The target was a bacterial DUF4440 domain-containing protein: MSADEVAIRQLIERWLQATRDGDVDAVLALMAPDVVFLVAGQPPMQGRDAFERSLRSVLAAHAIESTSTIEEVVVAGDLAYCRTQLAVTIISKHGQLPLQRTGHTLSILRTQDGVWRLTRDANLLGSPA

The starting binder was a nanobody: EVQLVESGGGLVQPGGSLRLSCAASGFTLHNYAMSWVRQAPGKGLEWIGRIKALGETDYNPSLKSLVTISRDNSKNTLYLQMNSLRAEDTATYYCARSEERLWGYDVSPSDNPDYWGQGTTVTVSS

In silico complex, binder last:
């Protein structure tokens, strides 16, 4: 496993842990300033600020847990892609039923000055079967 | 077989109140965004509001002081409470279901419902 593949796998682990801890700044540090998130049936989410608002809004009343299985990592120079099976659970701080969304994601990463960051992400998460 | 069945419509006097019900079967209400939409005679569809899977509601600004959407997950039933009814509120009222996706971590409904009820008619007349 290449050093770049190790770094990308560690990035995913840090993302999941930082989200579990509610550490918004740690999550934002893993993405490029011009990051774009794609979701079926929604306009693109552009930039760290849009993602930050979404994350802080949910964390105000919920905890977020995620599990991920990395299915592939492909590195080509300063670009990489990563395909995962992801489950996100949104857990009420006030005893309401948790909400789960599951599915595949495809992430594009780029290294700059030796640091890998998420630059594009598409998620196909939906309601559990 | 997903089904949505509205009930509680009827004749009501101006200024009155009415609670509509939408009984869901074939799916768990908690997992979806649920909407109310109405159609006055000879008019197009008018969106009333919705309740998202996480419980947040949003309403048509022109109606938000007159309506309240709620649900009872134990009965798998959606409700629309309407107050201060006027003749212009005469319509067929429908409930509808929408998928929700994660936009970031925000749970965001599709604009296109995938299932609709058959409707219940409300007539506001003196």
């Amino acid at each position: 496993m290449s050093a770049d593949e190790v770094a990308i796998r560690q990035l995913i682990e840090r993302w999941l842990q930082a989200t579990r801890d509610g550490d918004v700044d740690a999550v934002l540090a893993l993405m490029a300033p011009d990051v774009v998130f794609l979701v079926a049936g929604q306009p693109p989410m552009q930039g760290r600020d849009a993602f930050e608002r979404s994350l802080r809004s949910v964390l105000a009343a919920h905890a977020i847990e995620s599990t991920s299985t990395i299915e592939e990592v492909v590195v080509a120079g300063d670009l990489a892609y990563c395909r995962t099976q992801l489950a996100v659970t949104i857990i009420s701080k006030h005893g309401q039923l948790p909400l789960q969304r599951t599915g595949h994601t495809l992430s594009i990463l780029r290294t700059q000055d030796g640091v890998w960051r998420l630059t594009r992400d598409a998620n196909l998460l939906g309601s559990p079967a | 077989e997903v089904q949505l069945v509205e009930s509680g419509g009827g004749l009501v006097q101006p200024g009155g109140s009415l609670r509509l019900s939408c009984a869901a079967s074939g799916f768990t209400l908690h997992n979806y965004a649920m909407s109310w939409v109405r159609q006055a005679p000879g008019k197009g569809l008018e969106w009333i509001g919705r309740i998202k899977a996480l419980g947040e509601t949003d309403y048509n600004p022109s109606l938000k002081s007159l309506v309240t959407i709620s649900r009872d997950n134990s009965k798998n039933t959606l409700y629309l409470q309407m107050n201060s009814l006027r003749a212009e509120d005469t319509a067929t009222y429908y409930c509808a279901r929408s998928e929700e996706r994660l936009w970031g971590y925000d749970v965001s409904p599709s604009d296109n419902p995938d299932y609709w009820g058959q409707g219940t008619t409300v007539t506001v007349s003196s």

The site combined the target's helices around Trp15 and Phe51, strands carrying Val88, Ile90, Leu99 and Arg101, and neighbouring loops, including the one bearing Gln42 and Met45. The nanobody's CDR3 loop covered most of this surface, while CDR1 and CDR2 met the stretch around target Leu99. Residues are numbered sequentially along each chain, not by an antibody scheme.

All structures and binding effects described here were computed, not measured. Each round made one edit to the template, meaning the best design so far.

Round 1 changed the binder's tyrosine 105 to isoleucine. This CDR3 tyrosine hydrogen-bonded to target Trp15 and lay among Thr19, Phe51, Leu55, Val58, Ile64 and Val88. The variant ranked far worse and could not be placed reliably on the target. Isoleucine is hydrophobic, but it probably lacked the reach to fill this pocket, and it had no hydroxyl to offer Trp15.

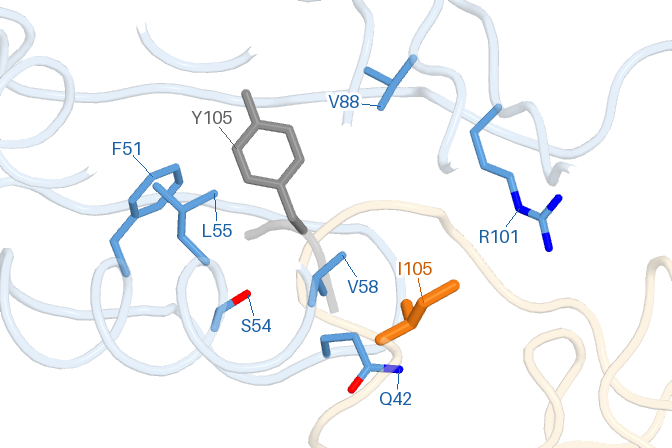
Tyrosine 105 (gray) to isoleucine (orange), with the variant laid onto the template's pose near target Phe51, Leu55, Val58 and Val88 (blue). The close-ups each come from a single predicted structure, whose polar contacts are dashed; some don't hold up in repeat predictions, and the text doesn't count them.

Round 2 took the same pocket residue, tyrosine 105, to tryptophan. Predicted binding was reduced. The new ring rested against target Pro44 and Met45, away from the tyrosine's partners, which suggested that the pocket could not accommodate the larger aromatic group.

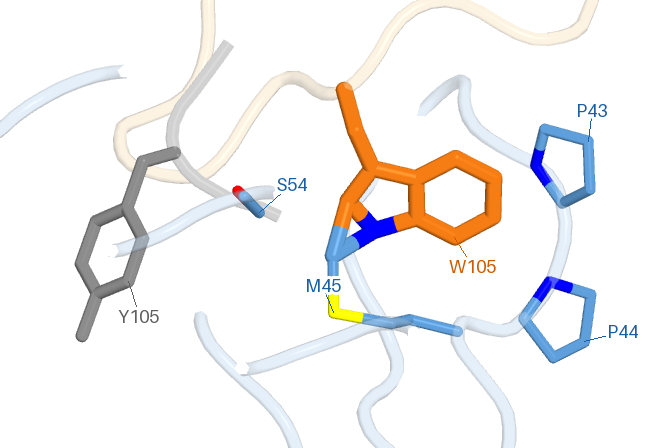
Tyrosine 105 to tryptophan, with the old binder laid onto the new pose beside target Pro43, Pro44, Met45 and Ser54.

In round 3, the edit was glycine 104 to alanine, at a CDR3 position that only grazed target Met45, Phe51 and Ser54. Predicted binding was essentially unchanged, and glycine stayed. Alanine settled against Met45 and Phe51, but binder Tyr105 lost its contacts with target Ser54 and Val58, so gains and losses may have cancelled.

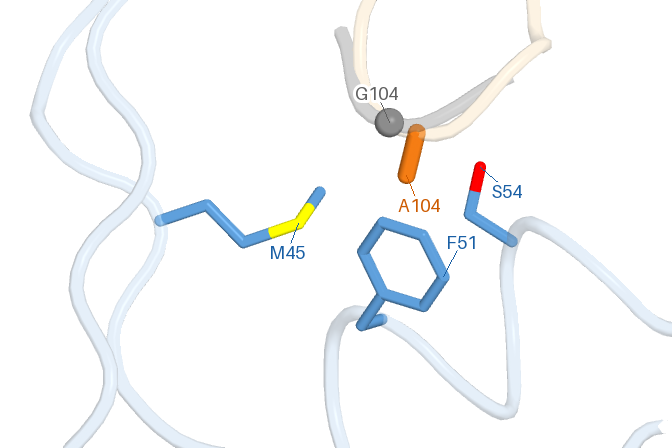
Glycine 104 to alanine, next to target Met45, Phe51 and Ser54.

Round 4 switched aspartate 106 to phenylalanine. The aspartate, also in CDR3, leaned on target Ser54 and made a backbone hydrogen bond to it. This design ranked worse, and its placement was uncertain. A bulky nonpolar ring may have been a poor neighbour for the small polar serine.

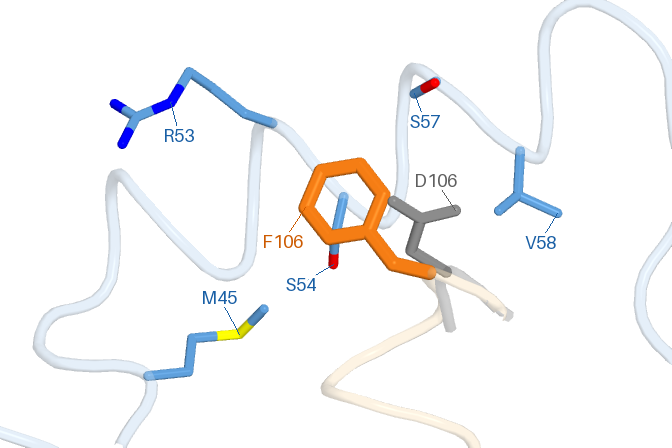
Aspartate 106 to phenylalanine, with target Arg53, Ser54, Ser57 and Val58.

Further along CDR3, round 5 changed serine 110 to aspartate, where the serine just brushed target Gln42. The variant ranked about level with the template and was not kept. Aspartate made only glancing contact with target Ala40 and Gln42, consistent with a peripheral position that tolerated a small acidic group.

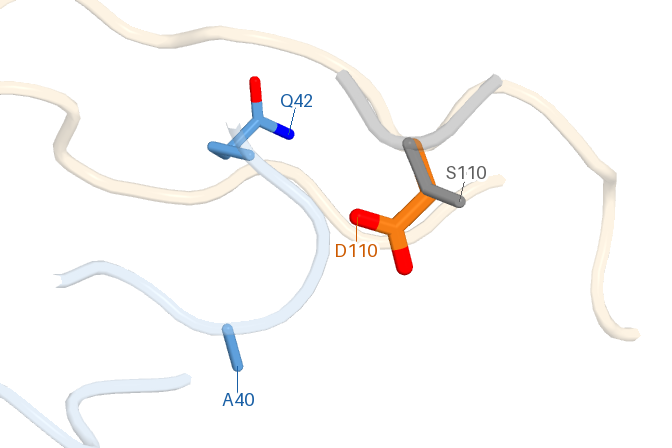
Serine 110 to aspartate, near target Ala40 and Gln42.

Round 6 moved to CDR2 and changed alanine 53 to methionine. The alanine's methyl group sat against target Leu99. The edit was predicted to impair binding severely, and no dependable pose emerged. There was probably too little room here for a long side chain.

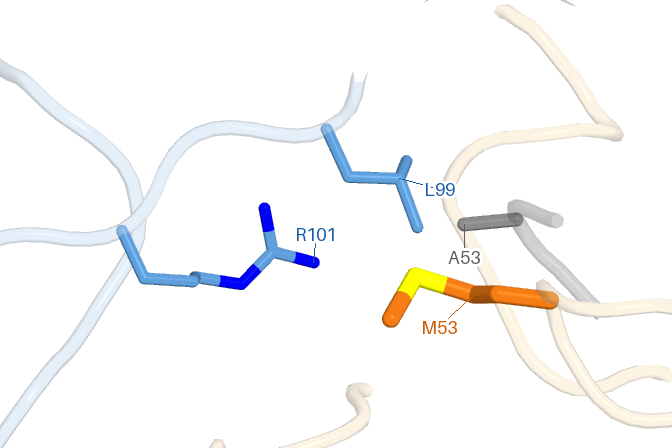
Alanine 53 to methionine, beside target Leu99 and Arg101.

Round 7 returned to the contact with target Ser54, taking aspartate 106 to isoleucine. The variant was predicted to bind worse. Isoleucine still touched Ser54, but the backbone hydrogen bond was gone, perhaps because the branched, nonpolar side chain shifted the loop.

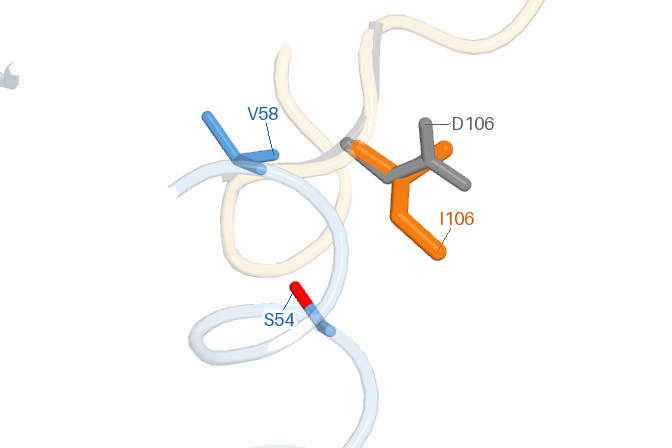
Aspartate 106 to isoleucine, with target Ser54 and Val58.

Round 8 changed aspartate 106 to glycine, removing the side chain that lay against target Ser54. It ranked worse. Glycine kept the backbone hydrogen bond but not the packing, and binder Tyr105 lost contact with target Ser54 and Val58. With three different replacements falling short, the aspartate's short polar side chain seemed to matter in its own right.

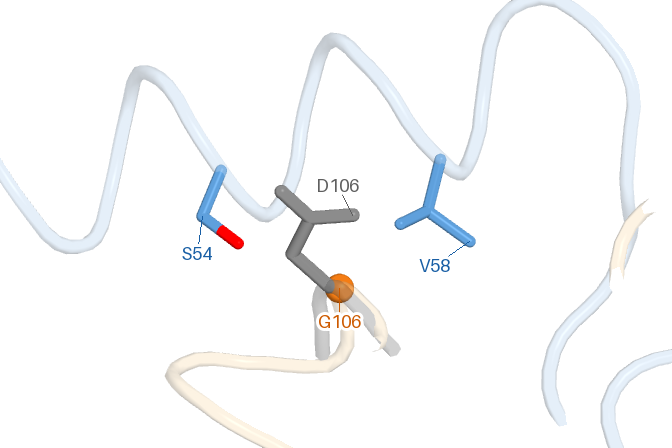
Aspartate 106 to glycine, with target Ser54 and Val58.

In round 9, the edit was serine 110 to lysine, at the position that skimmed target Gln42. Predicted binding was sharply reduced, leaving no trustworthy pose to explain why. Since aspartate had been tolerated, lysine's length or positive charge was a plausible cause.

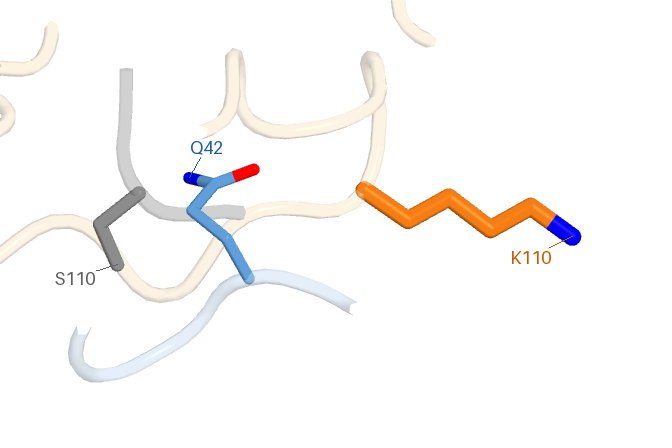
Serine 110 to lysine, with the variant laid onto the template's pose near target Gln42.

Round 10 changed leucine 54 to phenylalanine in CDR2, where the leucine touched only target Leu99. The variant ranked better and became the template. The ring kept Leu99 and also reached target His62, Ile90 and Gln96, probably covering surface that leucine had left open. Elsewhere, binder His30 gained contact with target Leu99, and binder Glu99 formed hydrogen bonds to target Ser127.

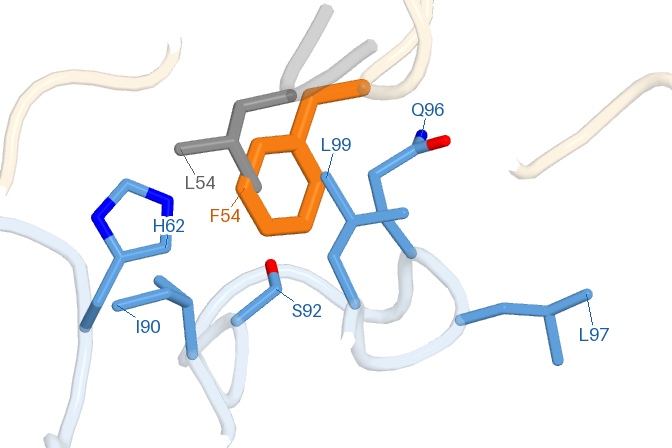
Leucine 54 to phenylalanine, among target His62, Ile90, Gln96 and Leu99.

Round 11 took the binder's glutamate 99 to asparagine. This CDR3 glutamate bonded to both the side chain and the backbone of target Ser127. The design was predicted to bind far worse. Asparagine kept those bonds and added contact with target Gly126, so its own contacts did not explain the drop. A wider shift may have contributed: amid some gains elsewhere, binder Phe54, Arg101 and Trp103 lost links to target Gln96, Leu125 and Ser54, respectively.

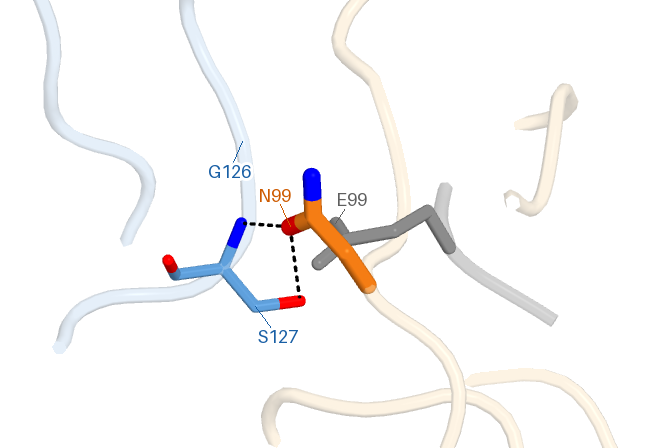
Glutamate 99 to asparagine, beside target Gly126 and Ser127.

Round 12 changed tryptophan 103 to tyrosine in CDR3. The tryptophan lay against target Val39, Gln42 and Met45, with hydrogen bonds to the Pro43 backbone and, through its own backbone, to Ser54. Predicted binding stayed about the same, and the template kept tryptophan. Tyrosine reproduced all these contacts, suggesting that either aromatic hydrogen-bond donor could serve.

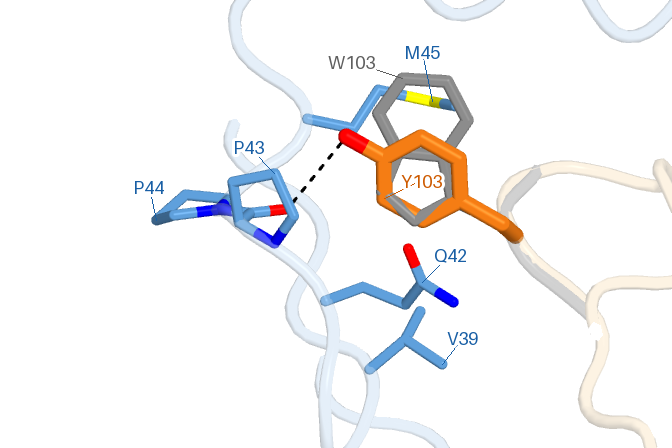
Tryptophan 103 to tyrosine, with target Val39, Gln42, Pro43 and Met45.

In round 13, the edit was glutamate 100 to arginine. This CDR3 glutamate made a salt bridge and a backbone hydrogen bond with target Arg101. The variant ranked far worse and had no reliable docked arrangement. Placing one positive charge next to another was the likely problem.

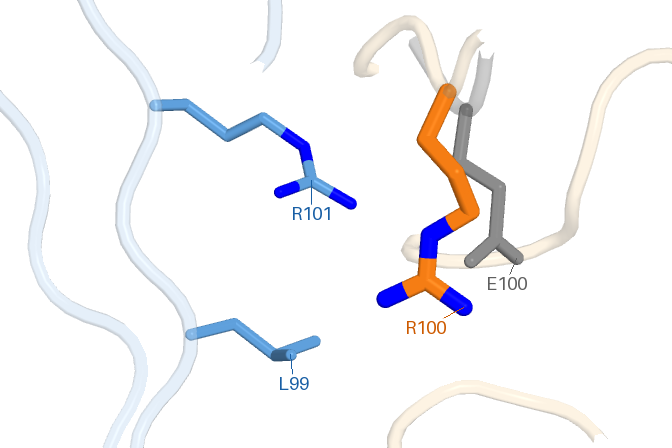
Glutamate 100 to arginine, near target Leu99 and Arg101.

Round 14 changed serine 108 to leucine, at a CDR3 position that hydrogen-bonded to target Gln42. The edit was predicted to improve binding, and it joined Phe54 in the template. Leucine traded the hydrogen bond for packing against the same glutamine. Covering the nonpolar part of that side chain may have been worth more than a bond that water could also supply.

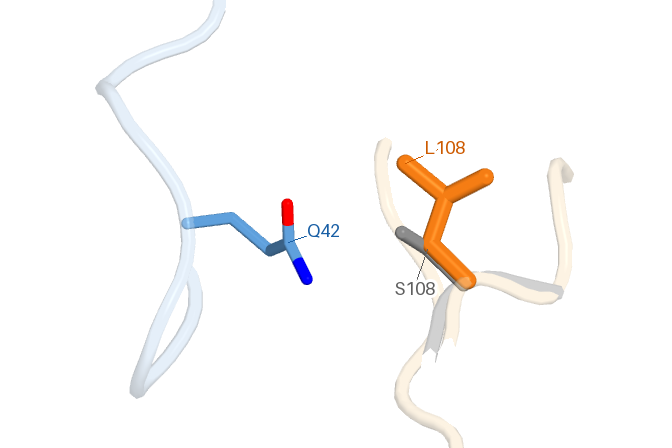
Serine 108 to leucine, beside target Gln42.

Round 15 took glycine 104 to leucine, where the binder lightly touched target Met45, Phe51 and Ser54. Predicted binding fell steeply, and the complex could not be modelled with confidence. A space that had accepted alanine was apparently too tight for leucine.

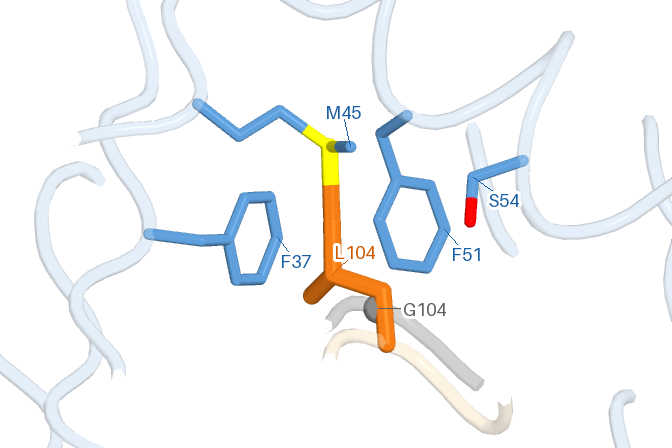
Glycine 104 to leucine, with target Phe37, Met45, Phe51 and Ser54.

Round 16 repeated alanine 53 to methionine on the updated template, where alanine still rested on target Leu99. It ranked far worse. Methionine did contact Leu99, but binder Asn31 lost target Pro128, Glu100 lost its salt bridge, and Tyr105 lost target Thr19. The extra bulk may have nudged the nanobody out of position.

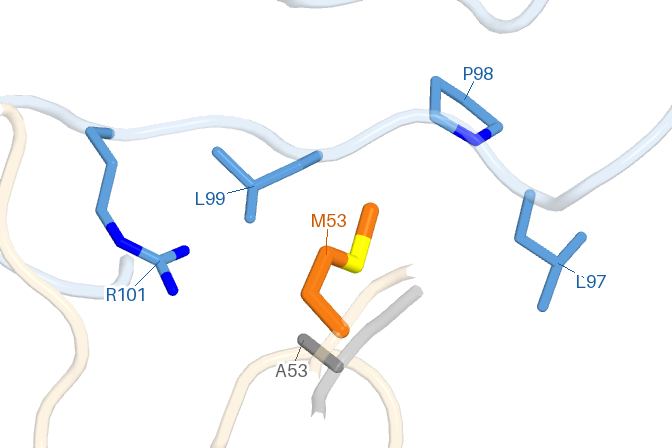
Alanine 53 to methionine, near target Leu97, Pro98, Leu99 and Arg101.

Round 17 changed valine 107 to leucine in CDR3, where the valine also touched target Leu99. Predicted binding was improved, and the edit was carried forward. Leucine reached both Leu99 and Arg101 on the target, while binder Leu102 gained target Ile90. The added packing seemingly outweighed several losses, including the salt bridge from binder Glu100.

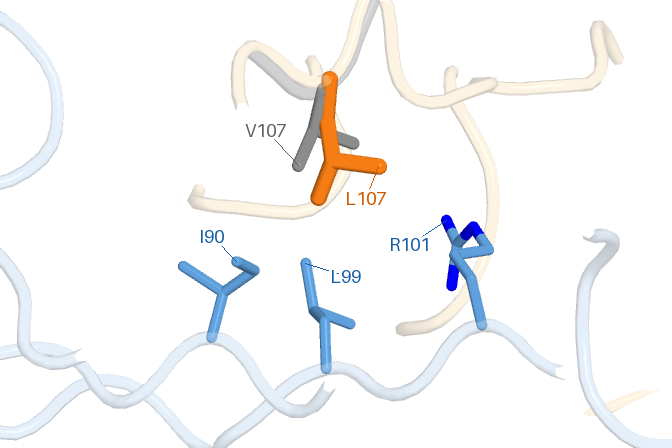
Valine 107 to leucine, with target Ile90, Leu99 and Arg101.

Round 18 changed glycine 104 to aspartate, at the faint contact with target Met45, Phe51 and Ser54. The variant was predicted to bind far worse. Aspartate pressed against those residues and Leu55 and made new hydrogen bonds, but binder Trp103 and Asp106 lost theirs to target Pro43 and Ser54. Burying a charge in this cramped, largely hydrophobic spot probably cost more than the new contacts returned.

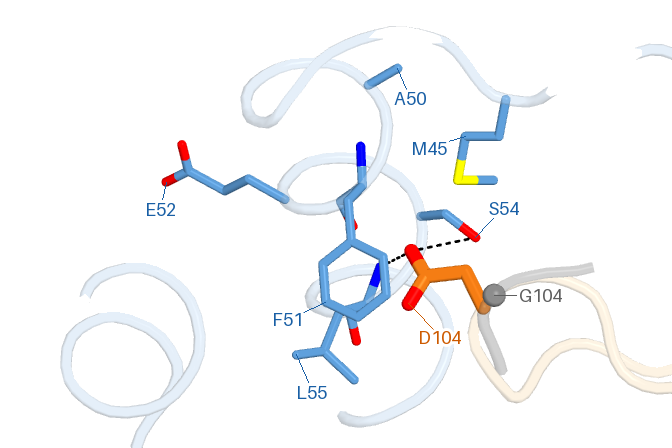
Glycine 104 to aspartate, among target Met45, Phe51, Ser54 and Leu55.

The best design of the series came from round 17 and combined leucine 54 to phenylalanine, serine 108 to leucine and valine 107 to leucine. It ranked far better than the start, and its interface was predicted with confidence.

Its sequence was: EVQLVESGGGLVQPGGSLRLSCAASGFTLHNYAMSWVRQAPGKGLEWIGRIKAFGETDYNPSLKSLVTISRDNSKNTLYLQMNSLRAEDTATYYCARSEERLWGYDLLPSDNPDYWGQGTTVTVSS

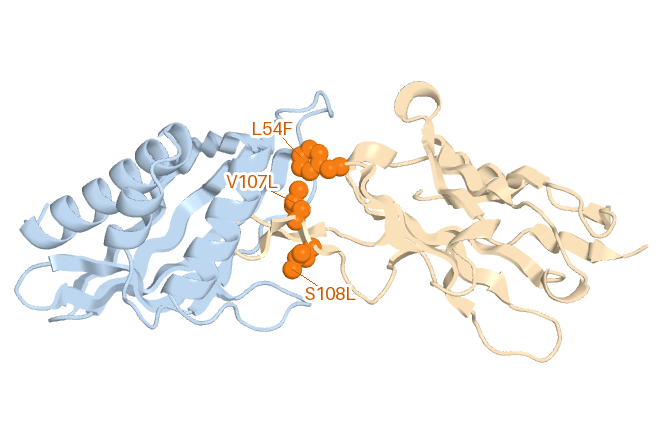
The whole final complex, with the target in pale blue, the binder in pale orange, and binder Phe54, Leu107 and Leu108 as orange spheres.

Against this target, the predictions favored a CDR3 anchored by tyrosine at 105, filling the hydrophobic pocket and bonding to target Trp15, with tryptophan or tyrosine at 103 against the target's Val39, Gln42 and Met45. Binder His30, Asn31, Arg101 and Leu102 also made contacts, although none was varied. Around this core, modestly larger hydrophobic side chains ranked better: phenylalanine at 54 and leucine at 107 near target Leu99, and leucine at 108 against target Gln42.

Elsewhere on the binder, the predictions favored small residues in tight places, with alanine at 53 and glycine or alanine at 104. They also favored keeping the acidic residues at 99, 100 and 106, even though the best design lacked the Glu100 salt bridge. The changes to avoid were isoleucine or tryptophan at 105, a long side chain at 53, bulk or negative charge at 104, and long, positively charged side chains at 100 or 110.